Q: The target is the carboxypeptidase regulatory-like domain-containing protein from a Planctomycetales bacterium.

Target sequence: MNQRAHRAWWCCVVVCLIASACGKAEYGEKGVVVRGRIVQNGEPLPLDRPDVGLGVVELKLIPQGANDPMDFASARGDGKFEFIGEGQGVKPGTYRLAVLHYKSGPGTDELQGKLDETNTQITLTVPADQMGDAYDAGDVELSEHLQ

Starting binder: SLSPEELKKLIEEMLKELEKILEEDPEDIIAIWYYANVNAALNTPESLKKWRKYQRKNVKVEKKTGYMKALQANN

The two are predicted to dock like this:
Amino acid sequence: MNQRAHRAWWCCVVVCLIASACGKAEYGEKGVVVRGRIVQNGEPLPLDRPDVGLGVVELKLIPQGANDPMDFASARGDGKFEFIGEGQGVKPGTYRLAVLHYKSGPGTDELQGKLDETNTQITLTVPADQMGDAYDAGDVELSEHLQ
Amino acid sequence: SLSPEELKKLIEEMLKELEKILEEDPEDIIAIWYYANVNAALNTPESLKKWRKYQRKNVKVEKKTGYMKALQANN
Repeated sequence: MNQRAHRAWWCCVVVCLIASACGKAEYGEKGVVVRGRIVQNGEPLPLDRPDVGLGVVELKLIPQGANDPMDFASARGDGKFEFIGEGQGVKPGTYRLAVLHYKSGPGTDELQGKLDETNTQITLTVPADQMGDAYDAGDVELSEHLQ
Repeated sequence: SLSPEELKKLIEEMLKELEKILEEDPEDIIAIWYYANVNAALNTPESLKKWRKYQRKNVKVEKKTGYMKALQANN
């Protein structure tokens, strides 16, 4: 919720103001920053000219049971990634992790869609006890999740 | 290799050209993809907001067209 809607003039009737007064700080509540590293056979995926955005490892975080990603990240040249949601992290829960390896632009996913939004079998469980903190998923070894 | 200043200038020029393409065709998925990822490479708070916006737009346009999947099948 942005600041202007929060203080809108018609706020004399503002249910949001009452909800704010009643809120246990659930409003604007922090999530969990999710970190990890993407590897294949222990090594980061190769990228051409990631410095200009040509090669990229796209990561998408999809709530369990959903079809659409709720958050995005990119893995760096060392394979490290970070999901920050809208800035404070993501809600605890179970997610599927889509991985798309565009080594040199959008024409070819080097993983051939095997870990895309439809096909990925990678799951991440974001622990509720890390609210307001970070969770390190460690190395996500893609070879364990490919046919 | 480019200096950091030359690299930043190149990125800014790329973004300007992509903005022109997107003005003419806001659903050009190749331009959307590049606009998102070149903004991510610039890595400022403002550019990361654009990266996230255009990642979401990429999802919406791809669901309608399947164009990225068609490119994959032909490569």

A: All structures and outcomes here are model predictions, not experimental results.

Q: Explain briefly how Gln55Met in the binder changes binding.

A: It boosts predicted binding. In helix 3, glutamine rests against target Phe72; methionine keeps that contact and reaches target Glu58. A flexible, nonpolar chain plausibly suits the aromatic ring better. This becomes the template.

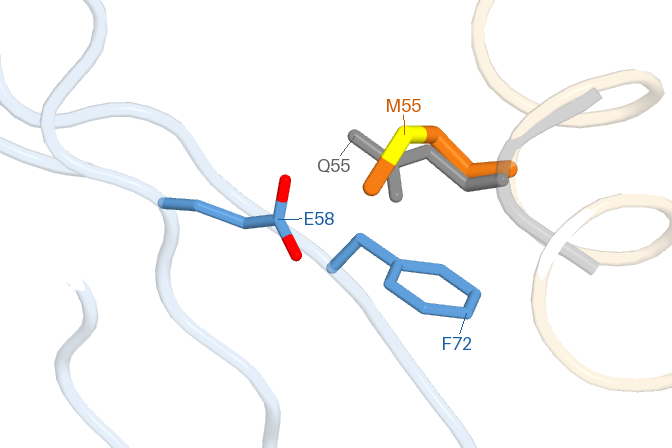
Gln55Met beside target Glu58 and Phe72, with the old side chain gray, the new orange and target residues blue. Throughout, dashed lines are the polar contacts of just the one model drawn; a bond that most other predictions lack is treated as absent in the text.

Q: Would Tyr34Phe likely compromise the binder's hold?

A: Yes, severely, in the prediction. Both rings lie against target Leu54 and Pro106 from helix 2, so local contacts don't explain it. Elsewhere, binder Arg52 loses its salt bridge to target Asp71.

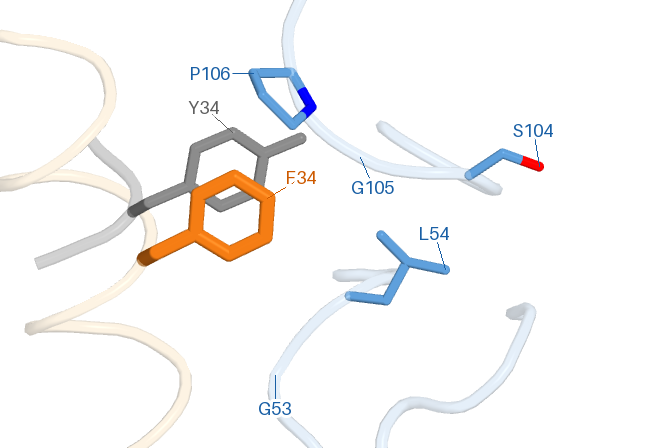
Tyr34Phe near target Leu54 and Pro106.

Q: Tell me what Asn43Asp+Asn58Gln does to affinity.

A: It raises predicted affinity, making this the template. Loop position 43 has no stable target contact either way, while the longer Gln58 newly grazes target Glu58 and Lys60. Binder Met68 also regains contact with target Tyr102. Neither replacement can be credited alone.

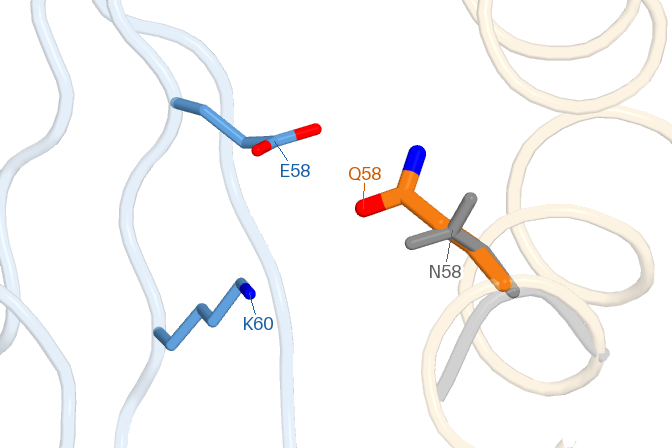
Asn58Gln near target Glu58 and Lys60.

Q: How does Asn37Thr+Leu71Arg change binding?

A: It sharply erodes predicted binding, leaving no reliable pose. In the template, Asn37 fits against target Gly53 and Val56, and Leu71 brushes target Pro106 and Gly107. Branching at 37 or a long, charged chain at 71 might disturb the fit.

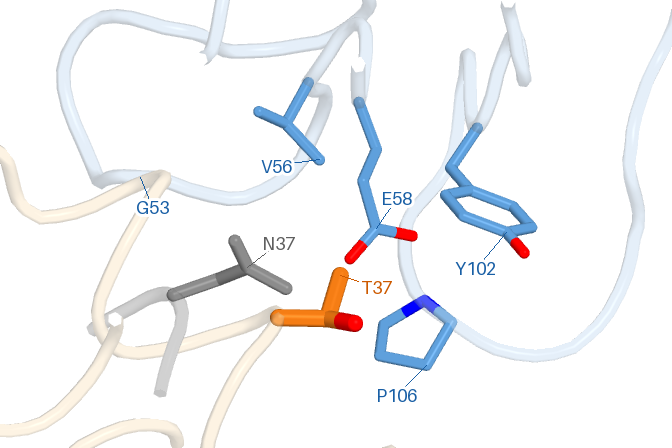
Asn37Thr near target Gly53 and Val56.

Q: Would Ala41Gly weaken the hold?

A: Yes, the modelled hold weakens greatly. Alanine's methyl sits against target Val52; glycine only skims target Arg76, and the binder shifts. Losing the methyl probably removes a support and may loosen helix 2.

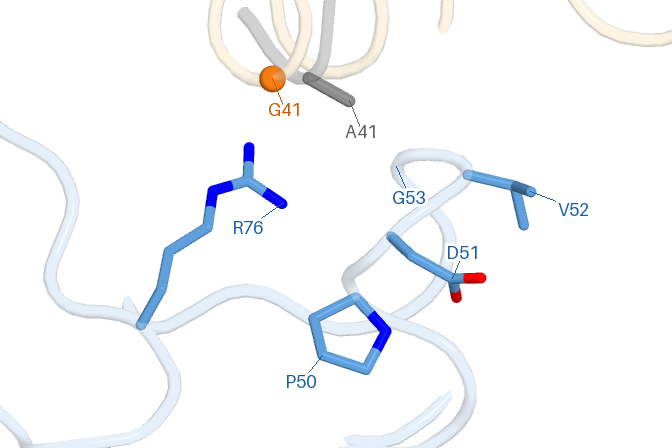
Ala41Gly near target Val52 and Arg76.

Q: What does Tyr34His+Arg52Met do to affinity?

A: Predicted affinity is about unchanged, so the template stays. His34 meets target Leu54 and Pro106 more lightly than tyrosine. Met52 gives up arginine's salt bridge to target Asp71 and hydrogen bond to the Gly85 backbone, but leans on target Phe72, which may compensate.

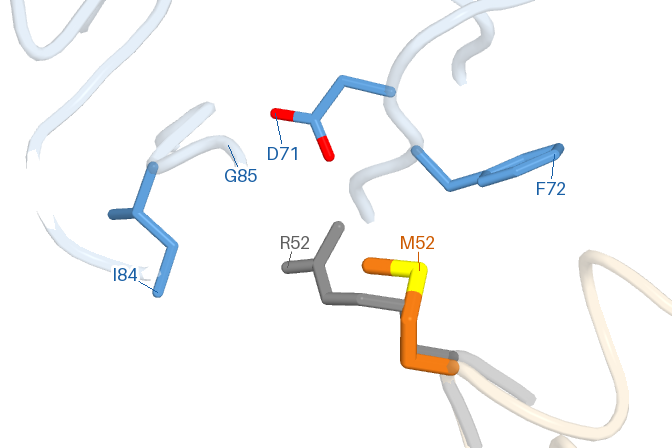
Arg52Met near target Asp71, Phe72 and Gly85.

Q: Explain how Ile11Lys+Gln58His changes binding.

A: It leaves predicted binding roughly as is, and neither replacement is kept. In helix 1, Lys11 preserves isoleucine's contact with target Val52 and adds a hydrogen bond to the target's Asp51 backbone. His58 loses glutamine's faint contacts, so the effects may cancel.

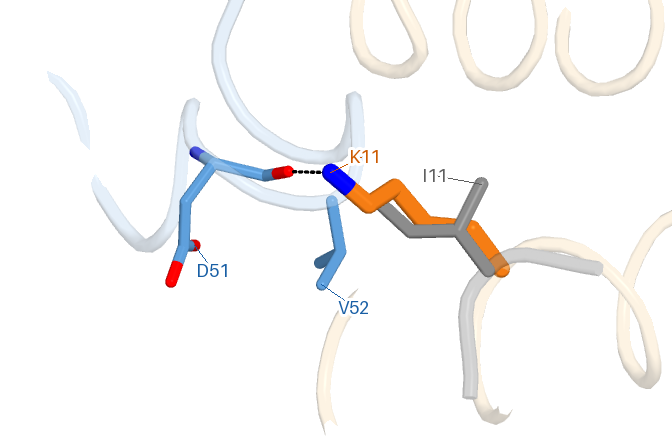
Ile11Lys beside target Asp51 and Val52.

Q: Would Leu10Gly+Met55Phe compromise the hold?

A: Yes, the computed loss is large. Gly10 drops leucine's light contact with target Val52, while Phe55 meets target Glu58 and Phe72 as methionine does. Glycine may destabilize helix 1, or the rigid ring may fit less well.

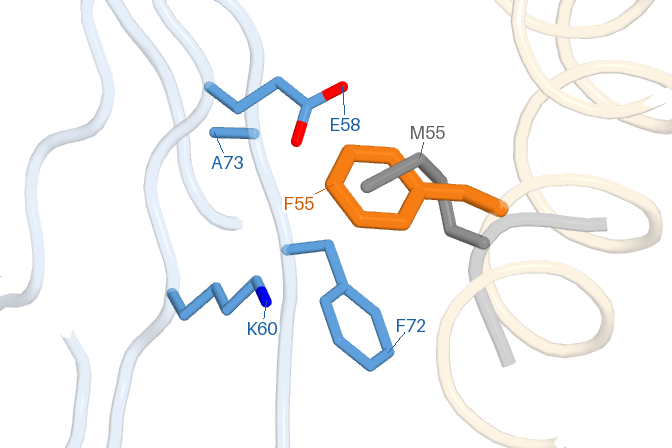
Met55Phe beside target Glu58 and Phe72.

Q: Tell me what Val38Ser does to affinity.

A: It leaves predicted affinity about the same and isn't kept. Valine only grazes target Val52 and Gly53, and serine still grazes Val52, suggesting this helix 2 side chain contributes little.

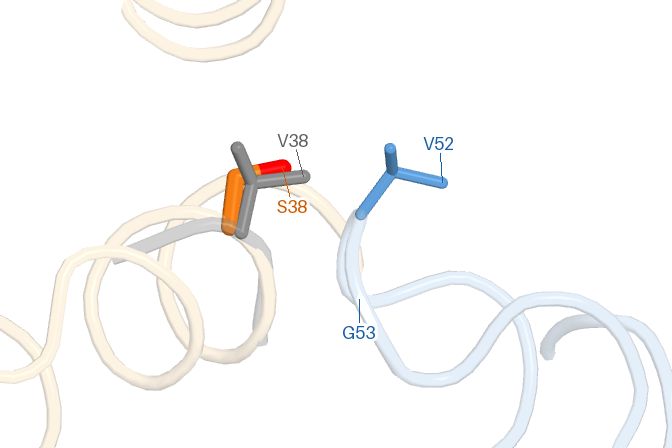
Val38Ser near target Val52 and Gly53.

Q: How does Ile11Lys+Gln72His change binding?

A: It strengthens predicted binding and becomes the template. Lys11 again bonds to the target's Asp51 backbone. In helix 4, His72 trades glutamine's contacts with target Asp109 for packing against target Tyr102, Gly107 and Thr108, plus a hydrogen bond to the Pro106 backbone. Since Lys11 brings no gain alongside His58, the histidine at 72 is the likelier contributor, though it is never tested alone.

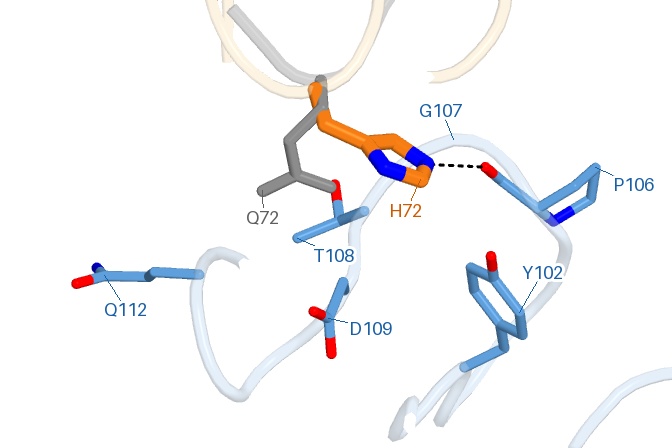
Gln72His among target Tyr102, Pro106, Gly107, Thr108 and Asp109.

Q: Would Tyr34Lys+Leu71Glu loosen the hold?

A: Yes, drastically, by prediction. Lys34 keeps target Pro106 but loses Leu54, and Glu71 loses leucine's contact with target Gly107. Binder Met68 also lets go of target Tyr102 and Pro106. Charged side chains may suit these largely nonpolar surfaces poorly.

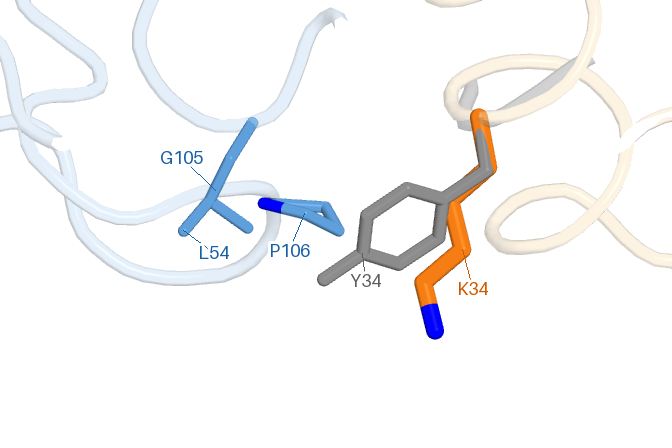
Tyr34Lys near target Leu54 and Pro106.

Q: What does Val38Ile+Trp51Tyr do to affinity?

A: It greatly lowers predicted affinity. Ile38 stays peripheral, like valine. Tyr51 keeps tryptophan's contacts with target Phe72 and Ala73, adding hydrogen bonds to the Ala73 backbone and Ser74. However, binder Asn37, Ala41 and Arg52 each lose a contact, so the new bonds may come at the expense of overall fit.

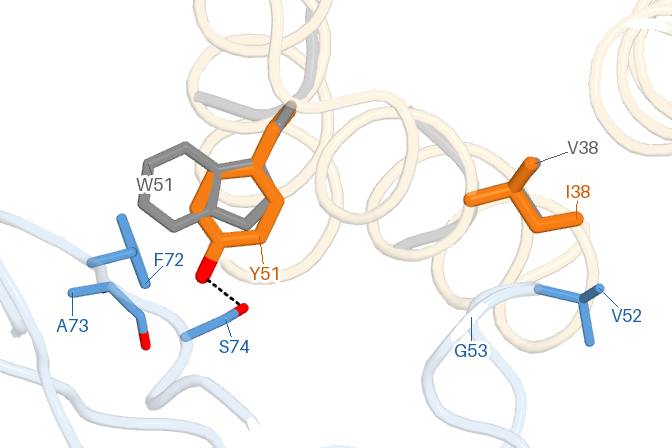
Trp51Tyr and Val38Ile near target Val52, Gly53, Phe72, Ala73 and Ser74, with the old binder overlaid on the new pose.

Q: Explain how Tyr34Ser+Asn75Asp changes binding.

A: Modelled binding falls steeply. Little Ser34 loses target Leu54 and hardly reaches Pro106. At the binder's tail, Asp75 touches target Gln112 instead of bonding to the Gly107 backbone, perhaps because it lacks asparagine's side-chain hydrogen donor. Either change could loosen the grip on this loop.

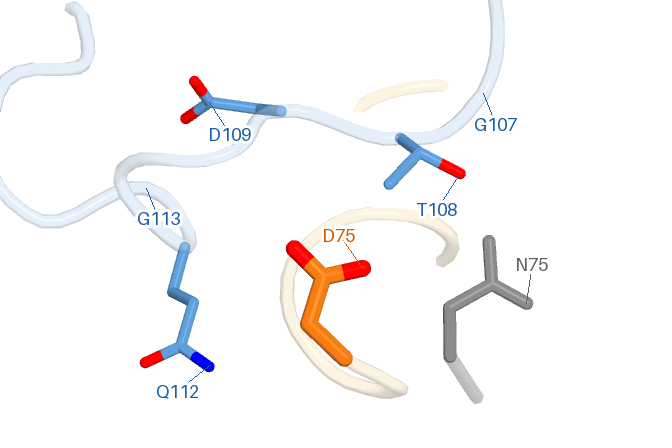
Asn75Asp near target Gly107 and Gln112.

Q: Would Leu7Glu+Lys63Arg compromise the hold?

A: Yes, the predicted hold weakens. Leu7 brushes target Arg49, Asp51 and Val52, whereas Glu7 brings a negative charge near Asp51, probably causing repulsion. Arg63 retains lysine's salt bridge to target Asp68 but not its packing, which may also matter.

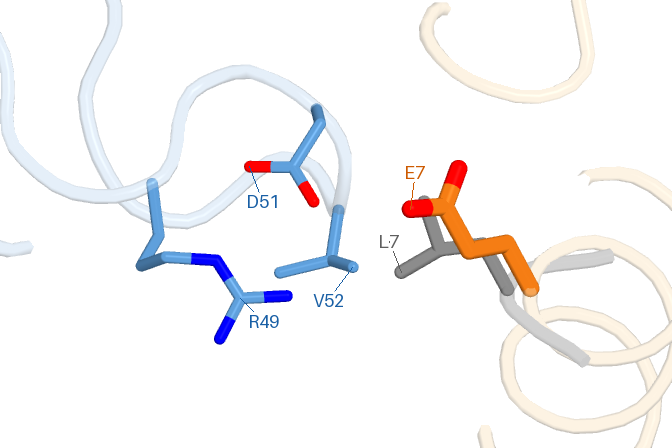
Leu7Glu near target Arg49, Asp51 and Val52.

Q: Tell me what Met55Gln+His72Gln does to affinity.

A: It lowers predicted affinity substantially. Both positions revert to their starting residues: Gln55 loses target Glu58, and Gln72 returns to target Asp109, abandoning Tyr102, Gly107 and the Pro106 backbone. This supports the value of methionine and histidine without separating their shares.

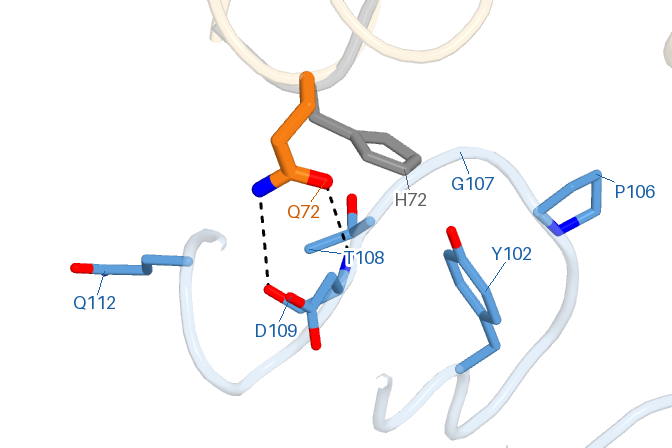
His72Gln among target Tyr102, Pro106, Gly107 and Asp109.

Q: How does Lys63Leu change binding?

A: It erodes predicted binding heavily. From helix 3, lysine packs against target Asp68 and forms a salt bridge with it; leucine scarcely reaches it. The charge pair probably anchors this edge, since binder Tyr34, Arg56 and Met68 lose contacts too.

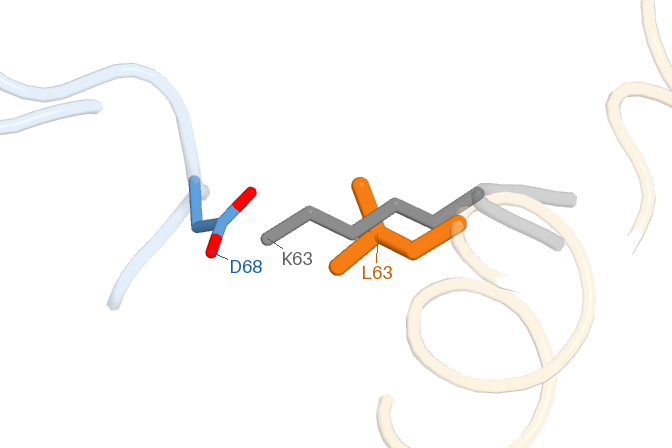
Lys63Leu beside target Asp68.

Q: Would Arg52Val+Arg56Gln weaken the hold?

A: Yes, the expected loss is large. Val52 loses arginine's links to target Asp71 and Gly85. Gln56 loses the salt bridge to target Glu86 and only skims Phe72. Unlike the earlier Met52, neither offers new packing in exchange for the charge lost beside this acidic patch.

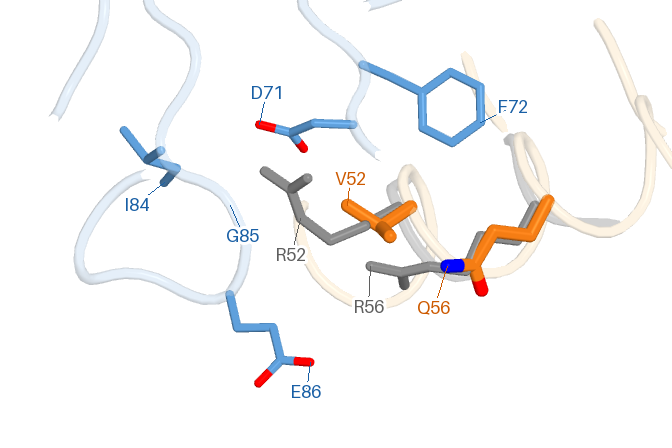
Arg52Val and Arg56Gln near target Asp71, Phe72, Gly85 and Glu86.

Q: Which candidate is best overall, and what does this target want?

A: The best carries Ile11Lys+Asn43Asp+Gln55Met+Asn58Gln+Gln72His. It is predicted to bind far better than the start, with a confidently modelled interface.

Final binder: SLSPEELKKLKEEMLKELEKILEEDPEDIIAIWYYANVNAALDTPESLKKWRKYMRKQVKVEKKTGYMKALHANN

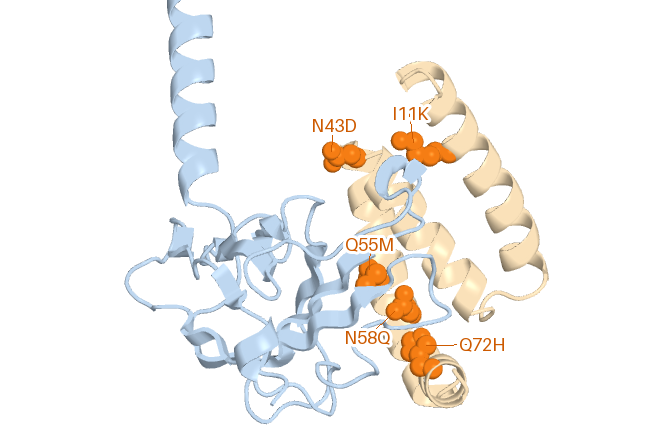
The final complex, with the target pale blue, the binder pale orange and side chains differing from the start as orange spheres.

The predictions favor nonpolar cover for target Phe72, supplied by binder Trp51, Met55 and Val59, flanked by positive charges: binder Arg52, Arg56 and Lys63 pair with target Asp71, Glu86 and Asp68. Around target Tyr102 and Pro106, they favor the binder's rings at Trp33, Tyr34 and His72, supported by Ile30 and Met68, though Trp33, Ile30, Met68 and Val59 are never varied. Binder Ala41 and Lys11 meet target Val52, and Asn75 bonds to the target's Gly107 backbone.

The clearest things to avoid in the binder are phenylalanine at 34, glycine at 41 and leucine at 63. Paired replacements also caution against acid at 7, charge at 71, lysine or serine at 34, and removing both arginines. Extra hydrogen bonds alone do not guarantee better predicted binding.